The target was a cyanobacterial (Cyanophyceae) response regulator with a CheY-like receiver domain and a winged-helix DNA-binding domain. Its sequence here may cover just one domain: MSCILIAEDERRITAFIDKGLRKYGFSTAIATDGEQAVLMAQSDKFDLLLLDLGLLVKDGWTVLAELRQQGKQLPIIIVTARDDVAEKKVGLQYEANDYLTKPFRFQDLLARVHNHLGSGLMK

The starting design was a 65-residue minibinder: DEFFREDLLFFVEAFKDDLEDFEAFYKLQKAPIKEYAKKAKKKEERKFYKKILKRMEKILKRLKQ

Predicted starting complex, target first:
Amino acid sequence: MSCILIAEDERRITAFIDKGLRKYGFSTAIATDGEQAVLMAQSDKFDLLLLDLGLLVKDGWTVLAELRQQGKQLPIIIVTARDDVAEKKVGLQYEANDYLTKPFRFQDLLARVHNHLGSGLMK
Amino acid sequence: DEFFREDLLFFVEAFKDDLEDFEAFYKLQKAPIKEYAKKAKKKEERKFYKKILKRMEKILKRLKQ
Repeated sequence: MSCILIAEDERRITAFIDKGLRKYGFSTAIATDGEQAVLMAQSDKFDLLLLDLGLLVKDGWTVLAELRQQGKQLPIIIVTARDDVAEKKVGLQYEANDYLTKPFRFQDLLARVHNHLGSGLMK
Repeated sequence: DEFFREDLLFFVEAFKDDLEDFEAFYKLQKAPIKEYAKKAKKKEERKFYKKILKRMEKILKRLKQ
């Protein structure tokens, strides 16, 4: 059973993602701010991170950069409402494995999760 | 497609009794539902998307009472 870390501070969005992923056989855990997201992802208990860019305390770009600087290779899918122009950072956009903008169909998220499970930046 | 429609039915039932969850679900899915209704070539698919939106709006009104 694959375990997915959901880094998102909006409970209503996490409930949607959590219930959908559980329907399809995943286990999940939720980080509600960027500092928690880094701490939880460091545990190596997760097979994939769904990362919102607008996290409190530590934004998602910083989370992404810190995890990669620490050598964490877990797949990271950015899931956010921000458009490409405002959210893209030179260099950092290549550290994530995929992007999905809100609003999204659950099936679009699921397809990305399946596509990236077991892959990392080196795979 | 079939999976999107199946997911919508699942989420409507899963969230129908919680205002905060249902409102978030509605706000997240309203635009995708309208896009699929617009793209659907079969009349039955367009009817489904219109009916599910109406059902979701009825549930929201009920939850807000």

The site combined helical target residues (R12, I13, A15, F16, K19, G20, K23, Y24, F106 and Q107) with a loop carrying P103, F104 and R105. It offered a hydrophobic patch around F16, bordered by positive charges, and the binder met it with helices 1 and 2.

All structures and binding changes below were computed predictions, not lab measurements. Each candidate was built on and compared with the parent sequence, meaning the best design up to that point.

The first candidate paired the swaps L9A and Q29F. The binder's L9 had no steady target contact, while Q29, in helix 2, lay against the target's F16 and hydrogen-bonded to the backbone of F104. With both swaps in place, predicted binding fell. No reliable pose emerged, perhaps because a phenylalanine side chain cannot make that hydrogen bond, though L9A may have contributed.

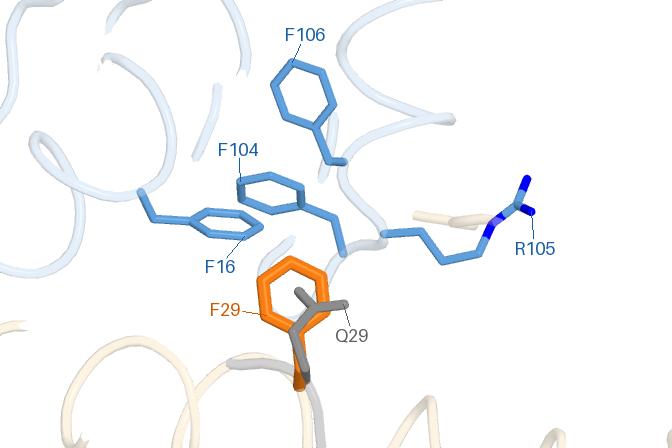
Q29F is overlaid on the parent's pose, with the old side chain gray, the new one orange, and target residues F16, F104, R105 and F106 blue. Only one of the repeated predictions is pictured each time, with dashes for its possible hydrogen bonds; a bond that most other predictions lack is treated as absent in the text.

Next came F4E and D7L in helix 1. F4 had rested on the target's R105, and D7 had formed a salt bridge with K23 and hydrogen bonds to Y24 and Q107. This candidate's modelled binding was weaker than the parent's, and its placement was uncertain. Leucine offers none of aspartate's polar interactions, a plausible cost alongside the loss of F4's ring.

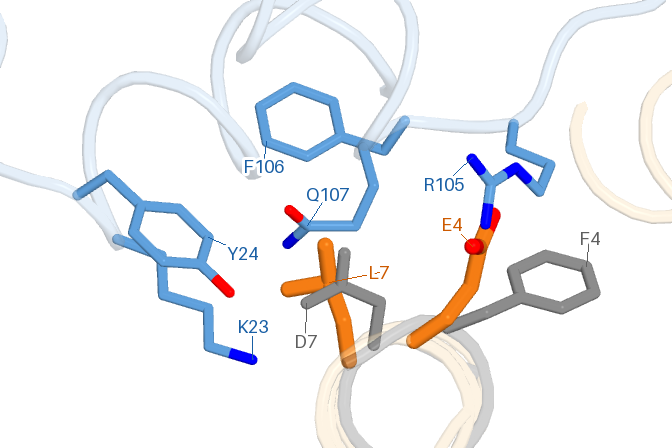
D7L and F4E are laid onto the parent's pose beside target residues K23, Y24, R105 and Q107.

D7E alone changed that same partner of the target's K23, Y24 and Q107. Once it was made, the predicted interaction was undermined, leaving no dependable pose. Glutamate keeps the charge but adds a carbon, which suggested that reach mattered here.

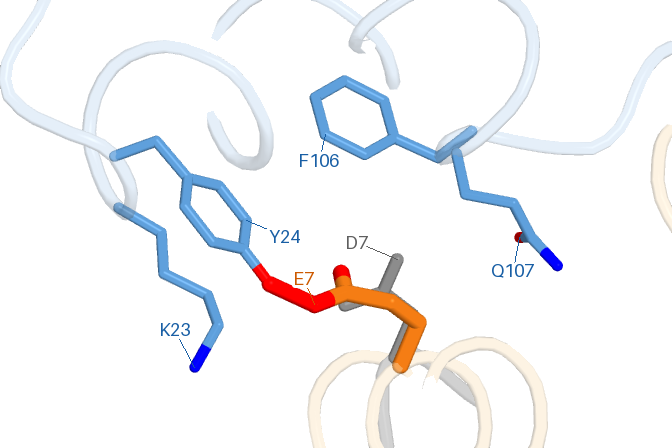
D7E is shown with target residues K23, Y24, F106 and Q107.

Another candidate combined F4N, L28M and Q29F. On the target, F4 had touched R105, L28 had touched I13 and F16, and Q29 had met F16 and the F104 backbone. Versus the parent sequence, it was predicted to be the weaker binder. Its contacts were unresolved, but it repeated two earlier suspects, the losses of F4's ring and Q29's amide.

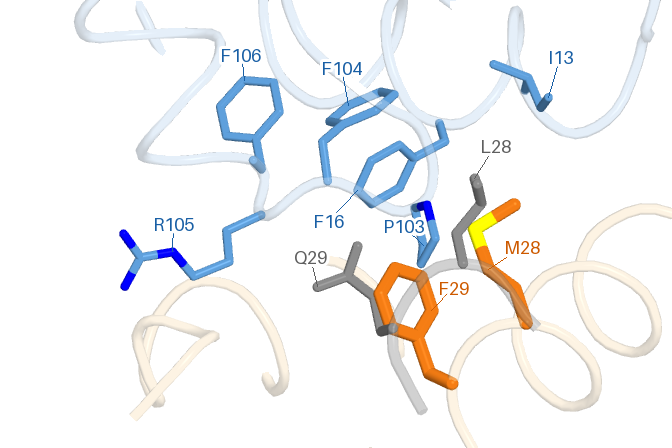
L28M and Q29F appear near target residues I13, F16, P103 and F104.

F11I, F15Y and E20R followed. The binder's F11 had nestled among the target's F16, K19, G20 and F106, with F15 against A15, F16 and K19, and E20 against R12. With these swaps in place, computed binding dropped, and no clear pose remained. Altered aromatic packing or a new positive charge beside the target's R12 could have been responsible.

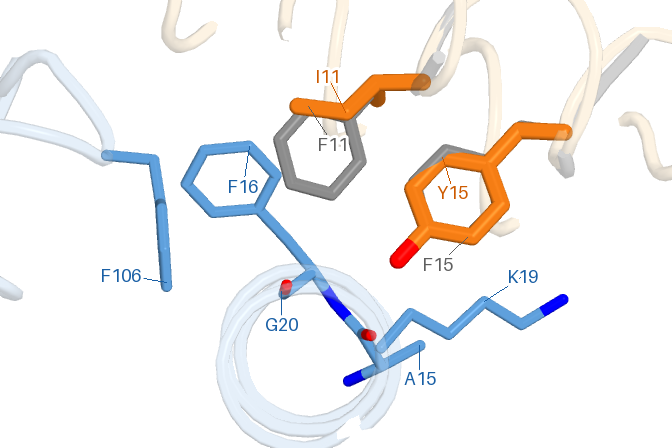
F11I and F15Y are overlaid on the parent's pose near target residues A15, F16, K19 and F106.

F15Q changed only the ring that covered the target's A15, F16 and K19. Predicted binding was weaker than the parent's. The candidate could not be placed reliably, probably because polar glutamine was a poor substitute on that hydrophobic surface.

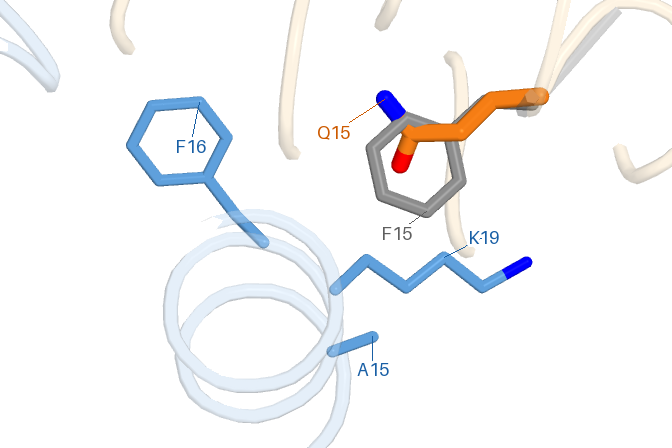
F15Q is laid onto the parent's pose beside target residues A15, F16 and K19.

F10Y, F11W and D21W came together. F10 had leaned on the target's K23, F11 had sat by F16 and F106, and D21 had formed a salt bridge with R11. Once these swaps were made, the modelled interaction weakened and the pose became uncertain. Tryptophan may have crowded position 11, although all three side chains grew.

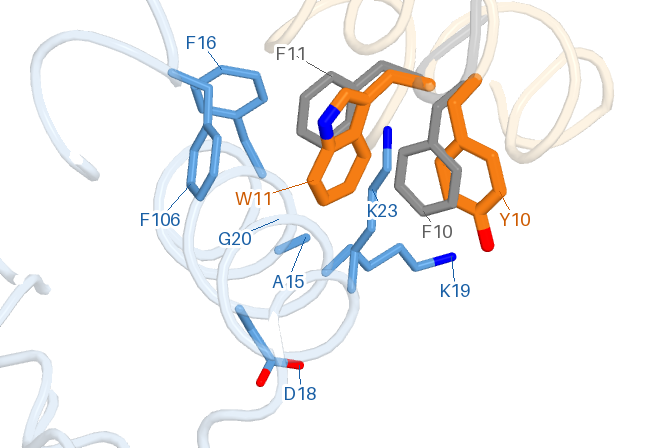
F11W and F10Y are overlaid on the parent's pose near target residues F16, K19, G20, K23 and F106.

The next swaps were F3M, F15I and L28V. The old residues had touched the target at Q107, at A15, F16 and K19, and at I13 and F16, respectively. Versus the parent sequence, this candidate was expected to bind less well. It had no trustworthy pose, and losing F15's flat ring was one possible cause.

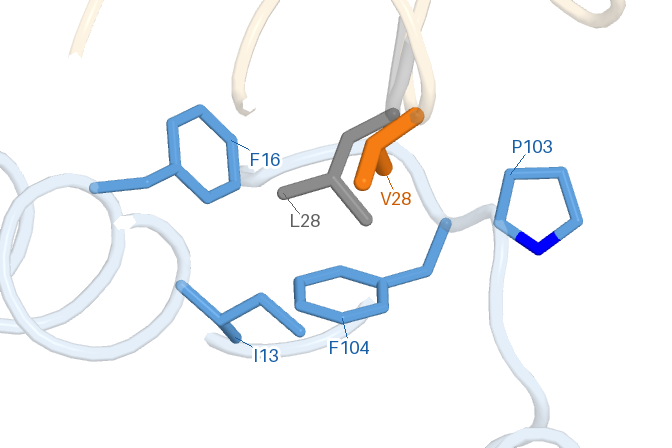
L28V is laid onto the parent's pose among target residues I13, F16, P103 and F104.

A14L and L28Y enlarged a helix 1 residue that grazed the target's K19 and the helix 2 residue that met I13 and F16. With both in place, predicted binding declined. The extra bulk may have been hard to accommodate, but there were no reliable contacts to show where.

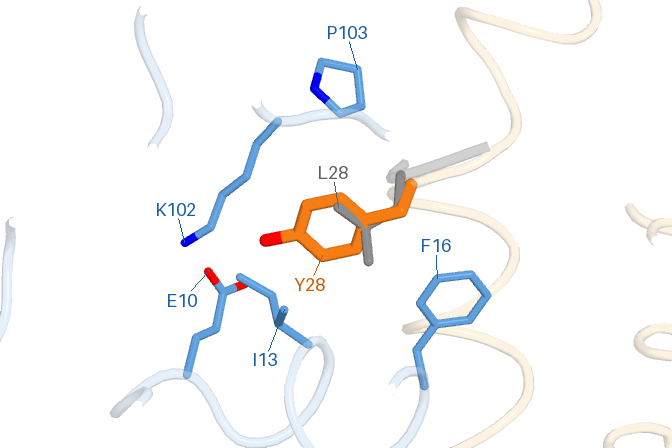
L28Y is shown with target residues I13, F16, K102 and P103.

F25M and L28R replaced helix 2 residues that both lay against the target's F16. This candidate's computed binding was weaker than the parent's, with no settled pose. Removing a ring or bringing a positive charge to a patch already edged with basic residues might explain it.

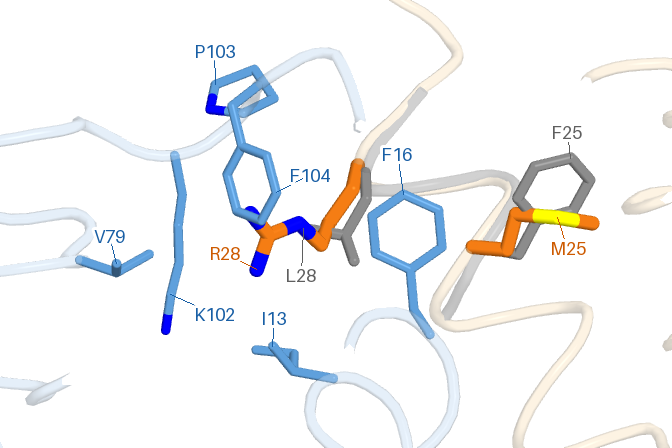
L28R and F25M are overlaid on the parent's pose near target residues I13, F16, K102 and P103.

F15W revisited the binder's contact with the target's A15, F16 and K19. Once it was made, the predicted interaction suffered, and the binder's placement was unclear. Together with F15Q, this suggested that the position favored phenylalanine's size and shape, and that being aromatic was not enough.

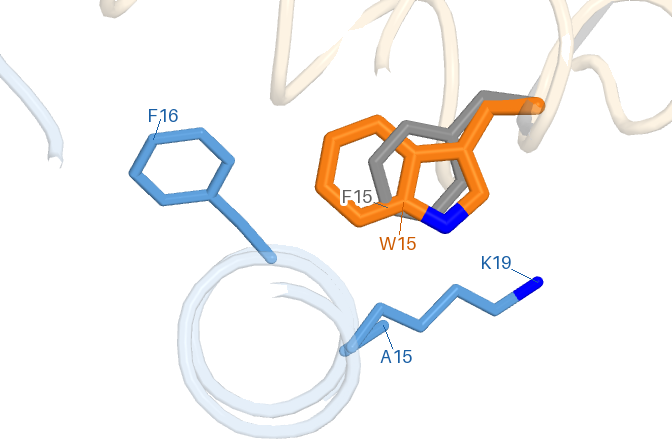
F15W is laid onto the parent's pose beside target residues A15, F16 and K19.

F3A trimmed a residue near the start of helix 1 that rested on the target's Q107. Versus the parent sequence, still the starting design, it was predicted to be the stronger binder, and it became the new parent. A3 still touched Q107, while the binder's D7 no longer packed against that residue. The ring was apparently dispensable, though the contacts did not explain the gain.

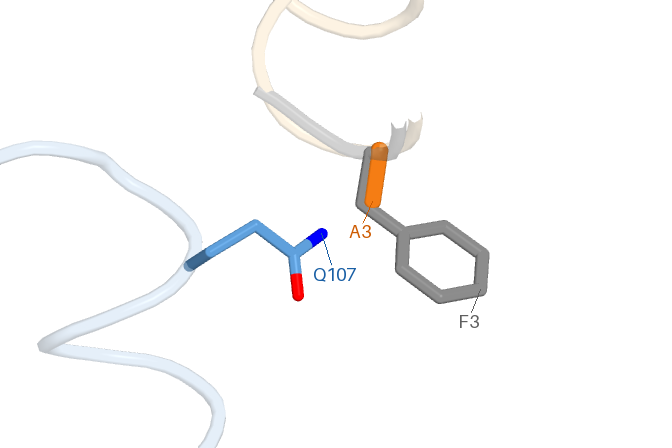
F3A is shown next to the target's Q107.

F10Q and F11Y then changed the binder's contact with the target's K23 and the ring lodged among F16, K19, G20 and F106. With these in place, modelled binding fell sharply, and no credible pose was found. A hydroxyl may have fitted poorly in the largely nonpolar space at position 11, or F10's ring may have been missed.

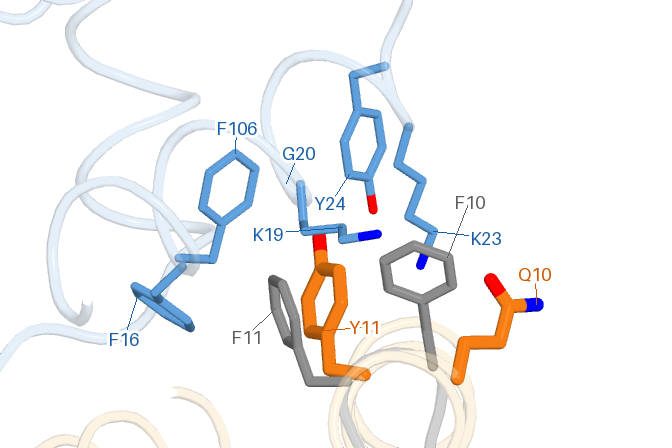
F11Y and F10Q are overlaid on the parent's pose near target residues F16, G20, K23 and F106.

A14E and L28S were tried next. In the parent, A14 had no steady target contact and L28 touched the target's F16. This candidate's predicted binding was far stronger, and both swaps were carried forward. E14 lay along the target's K19 and formed a salt bridge with it, while S28 only brushed P103. The new charge pair may have helped, as may a smaller side chain at 28, but neither swap was tested alone.

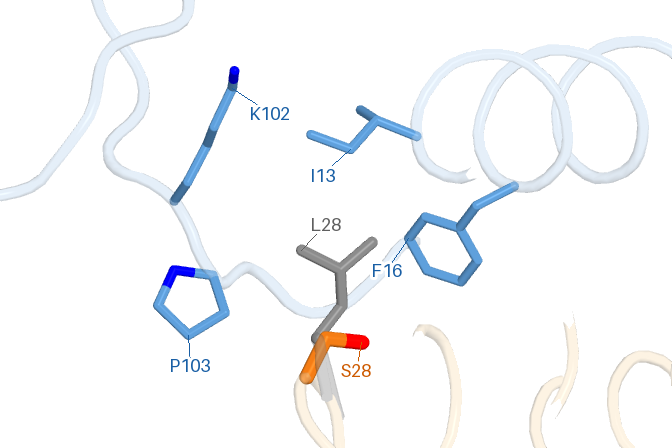
L28S appears with target residues I13, F16, K102 and P103.

Another candidate carried F10Y, D21N and Y36R. F10 now touched the target's K19 and K23, D21 paired with R11, and Y36 both lay against and hydrogen-bonded to R105. Once the swaps were made, the computed interaction was severely undermined, leaving the contacts unknown. Repulsion between the new R36 and the target's R105 was one plausible reason.

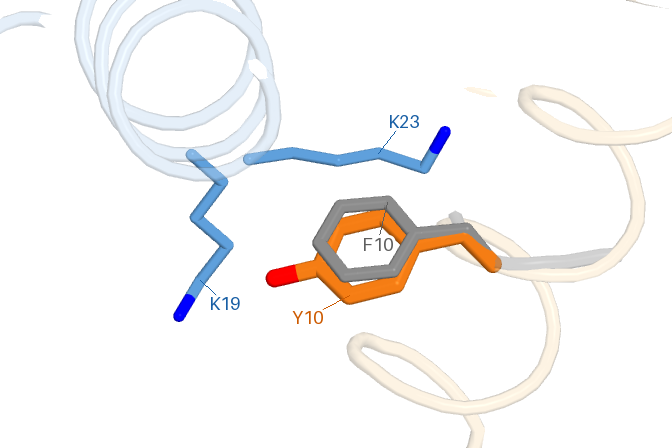
F10Y is laid onto the parent's pose beside target residues K19 and K23.

E20D, D21V and A24F reworked a stretch of helix 2. E20 had only grazed the target's R12, D21 had held the salt bridge to R11, and A24 had touched R12. Versus the parent sequence, this candidate was predicted to bind more strongly, and all three swaps were kept. Each new residue pressed against the target's R12, with V21 also reaching A15 and F24 reaching I13. Broader packing seemingly outweighed the lost salt bridge, though the credit belonged to the set.

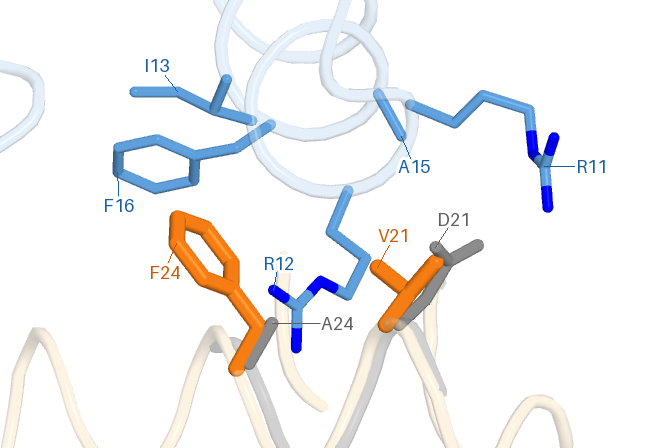
D21V and A24F are shown with target residues R11, R12, I13 and A15.

F4D, F15Y and F24I each replaced a phenylalanine. F4 had met the target's R105, F15 had covered A15, F16 and K19, and F24 had touched R12 and I13. With these swaps in place, predicted binding fell steeply, and the parent was retained. No firm pose emerged to single out a cause, but the loss was consistent with earlier changes at positions 4 and 15.

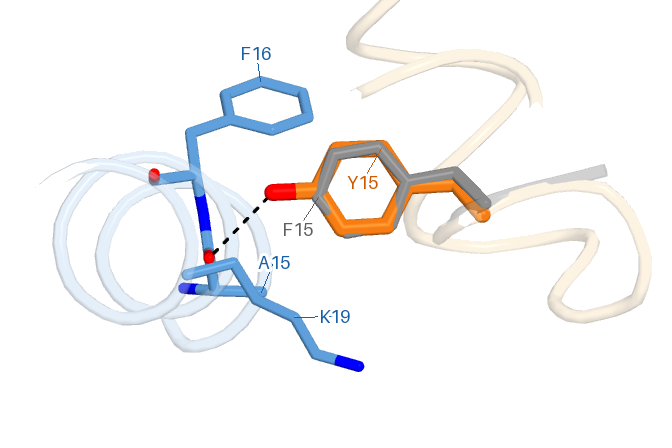
F15Y appears beside target residues A15, F16 and K19.

The best design overall carried F3A, A14E, E20D, D21V, A24F and L28S, had a confidently modelled interface, and was predicted to bind far better than the start: DEAFREDLLFFVEEFKDDLDVFEFFYKSQKAPIKEYAKKAKKKEERKFYKKILKRMEKILKRLKQ

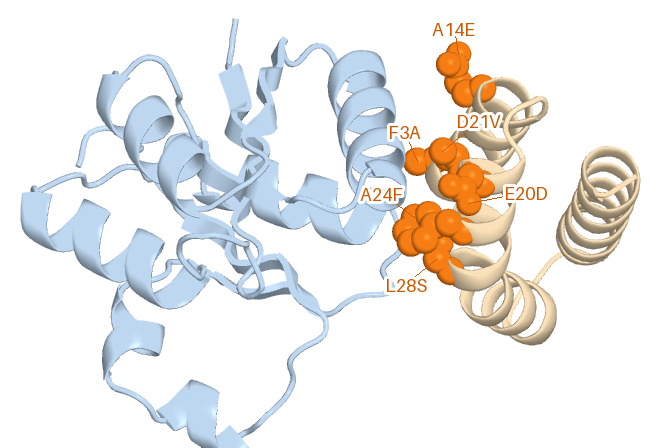
The final complex shows the target in pale blue and the binder in pale orange, with side chains that differ from the start as orange spheres.

Against this target, the predictions favored phenylalanines at binder positions 11, 15 and 25, gathered around the target's F16. The evidence was clearest at 15, where glutamine and tryptophan each lowered predicted binding on their own. They also favored a short acid at 7, facing the target's K23, Y24 and Q107, and alanine over phenylalanine at 3. The best design kept F10 against the target's K19 and K23, F4 and Y36 against R105, and Q29 hydrogen-bonded to the F104 backbone, although none of these was varied alone.

Two groups of swaps were favored as packages. D20, V21 and F24 extended the packing over the target's R12, I13 and A15. E14 with a small S28 gave a large predicted gain, though neither remained a steady contact in the final complex, so the K19 salt bridge was a tentative lesson. The predictions argued against lengthening D7 or replacing F15 and, less directly, against reshaping F11, removing Q29's amide or adding arginine near the site's positive rim.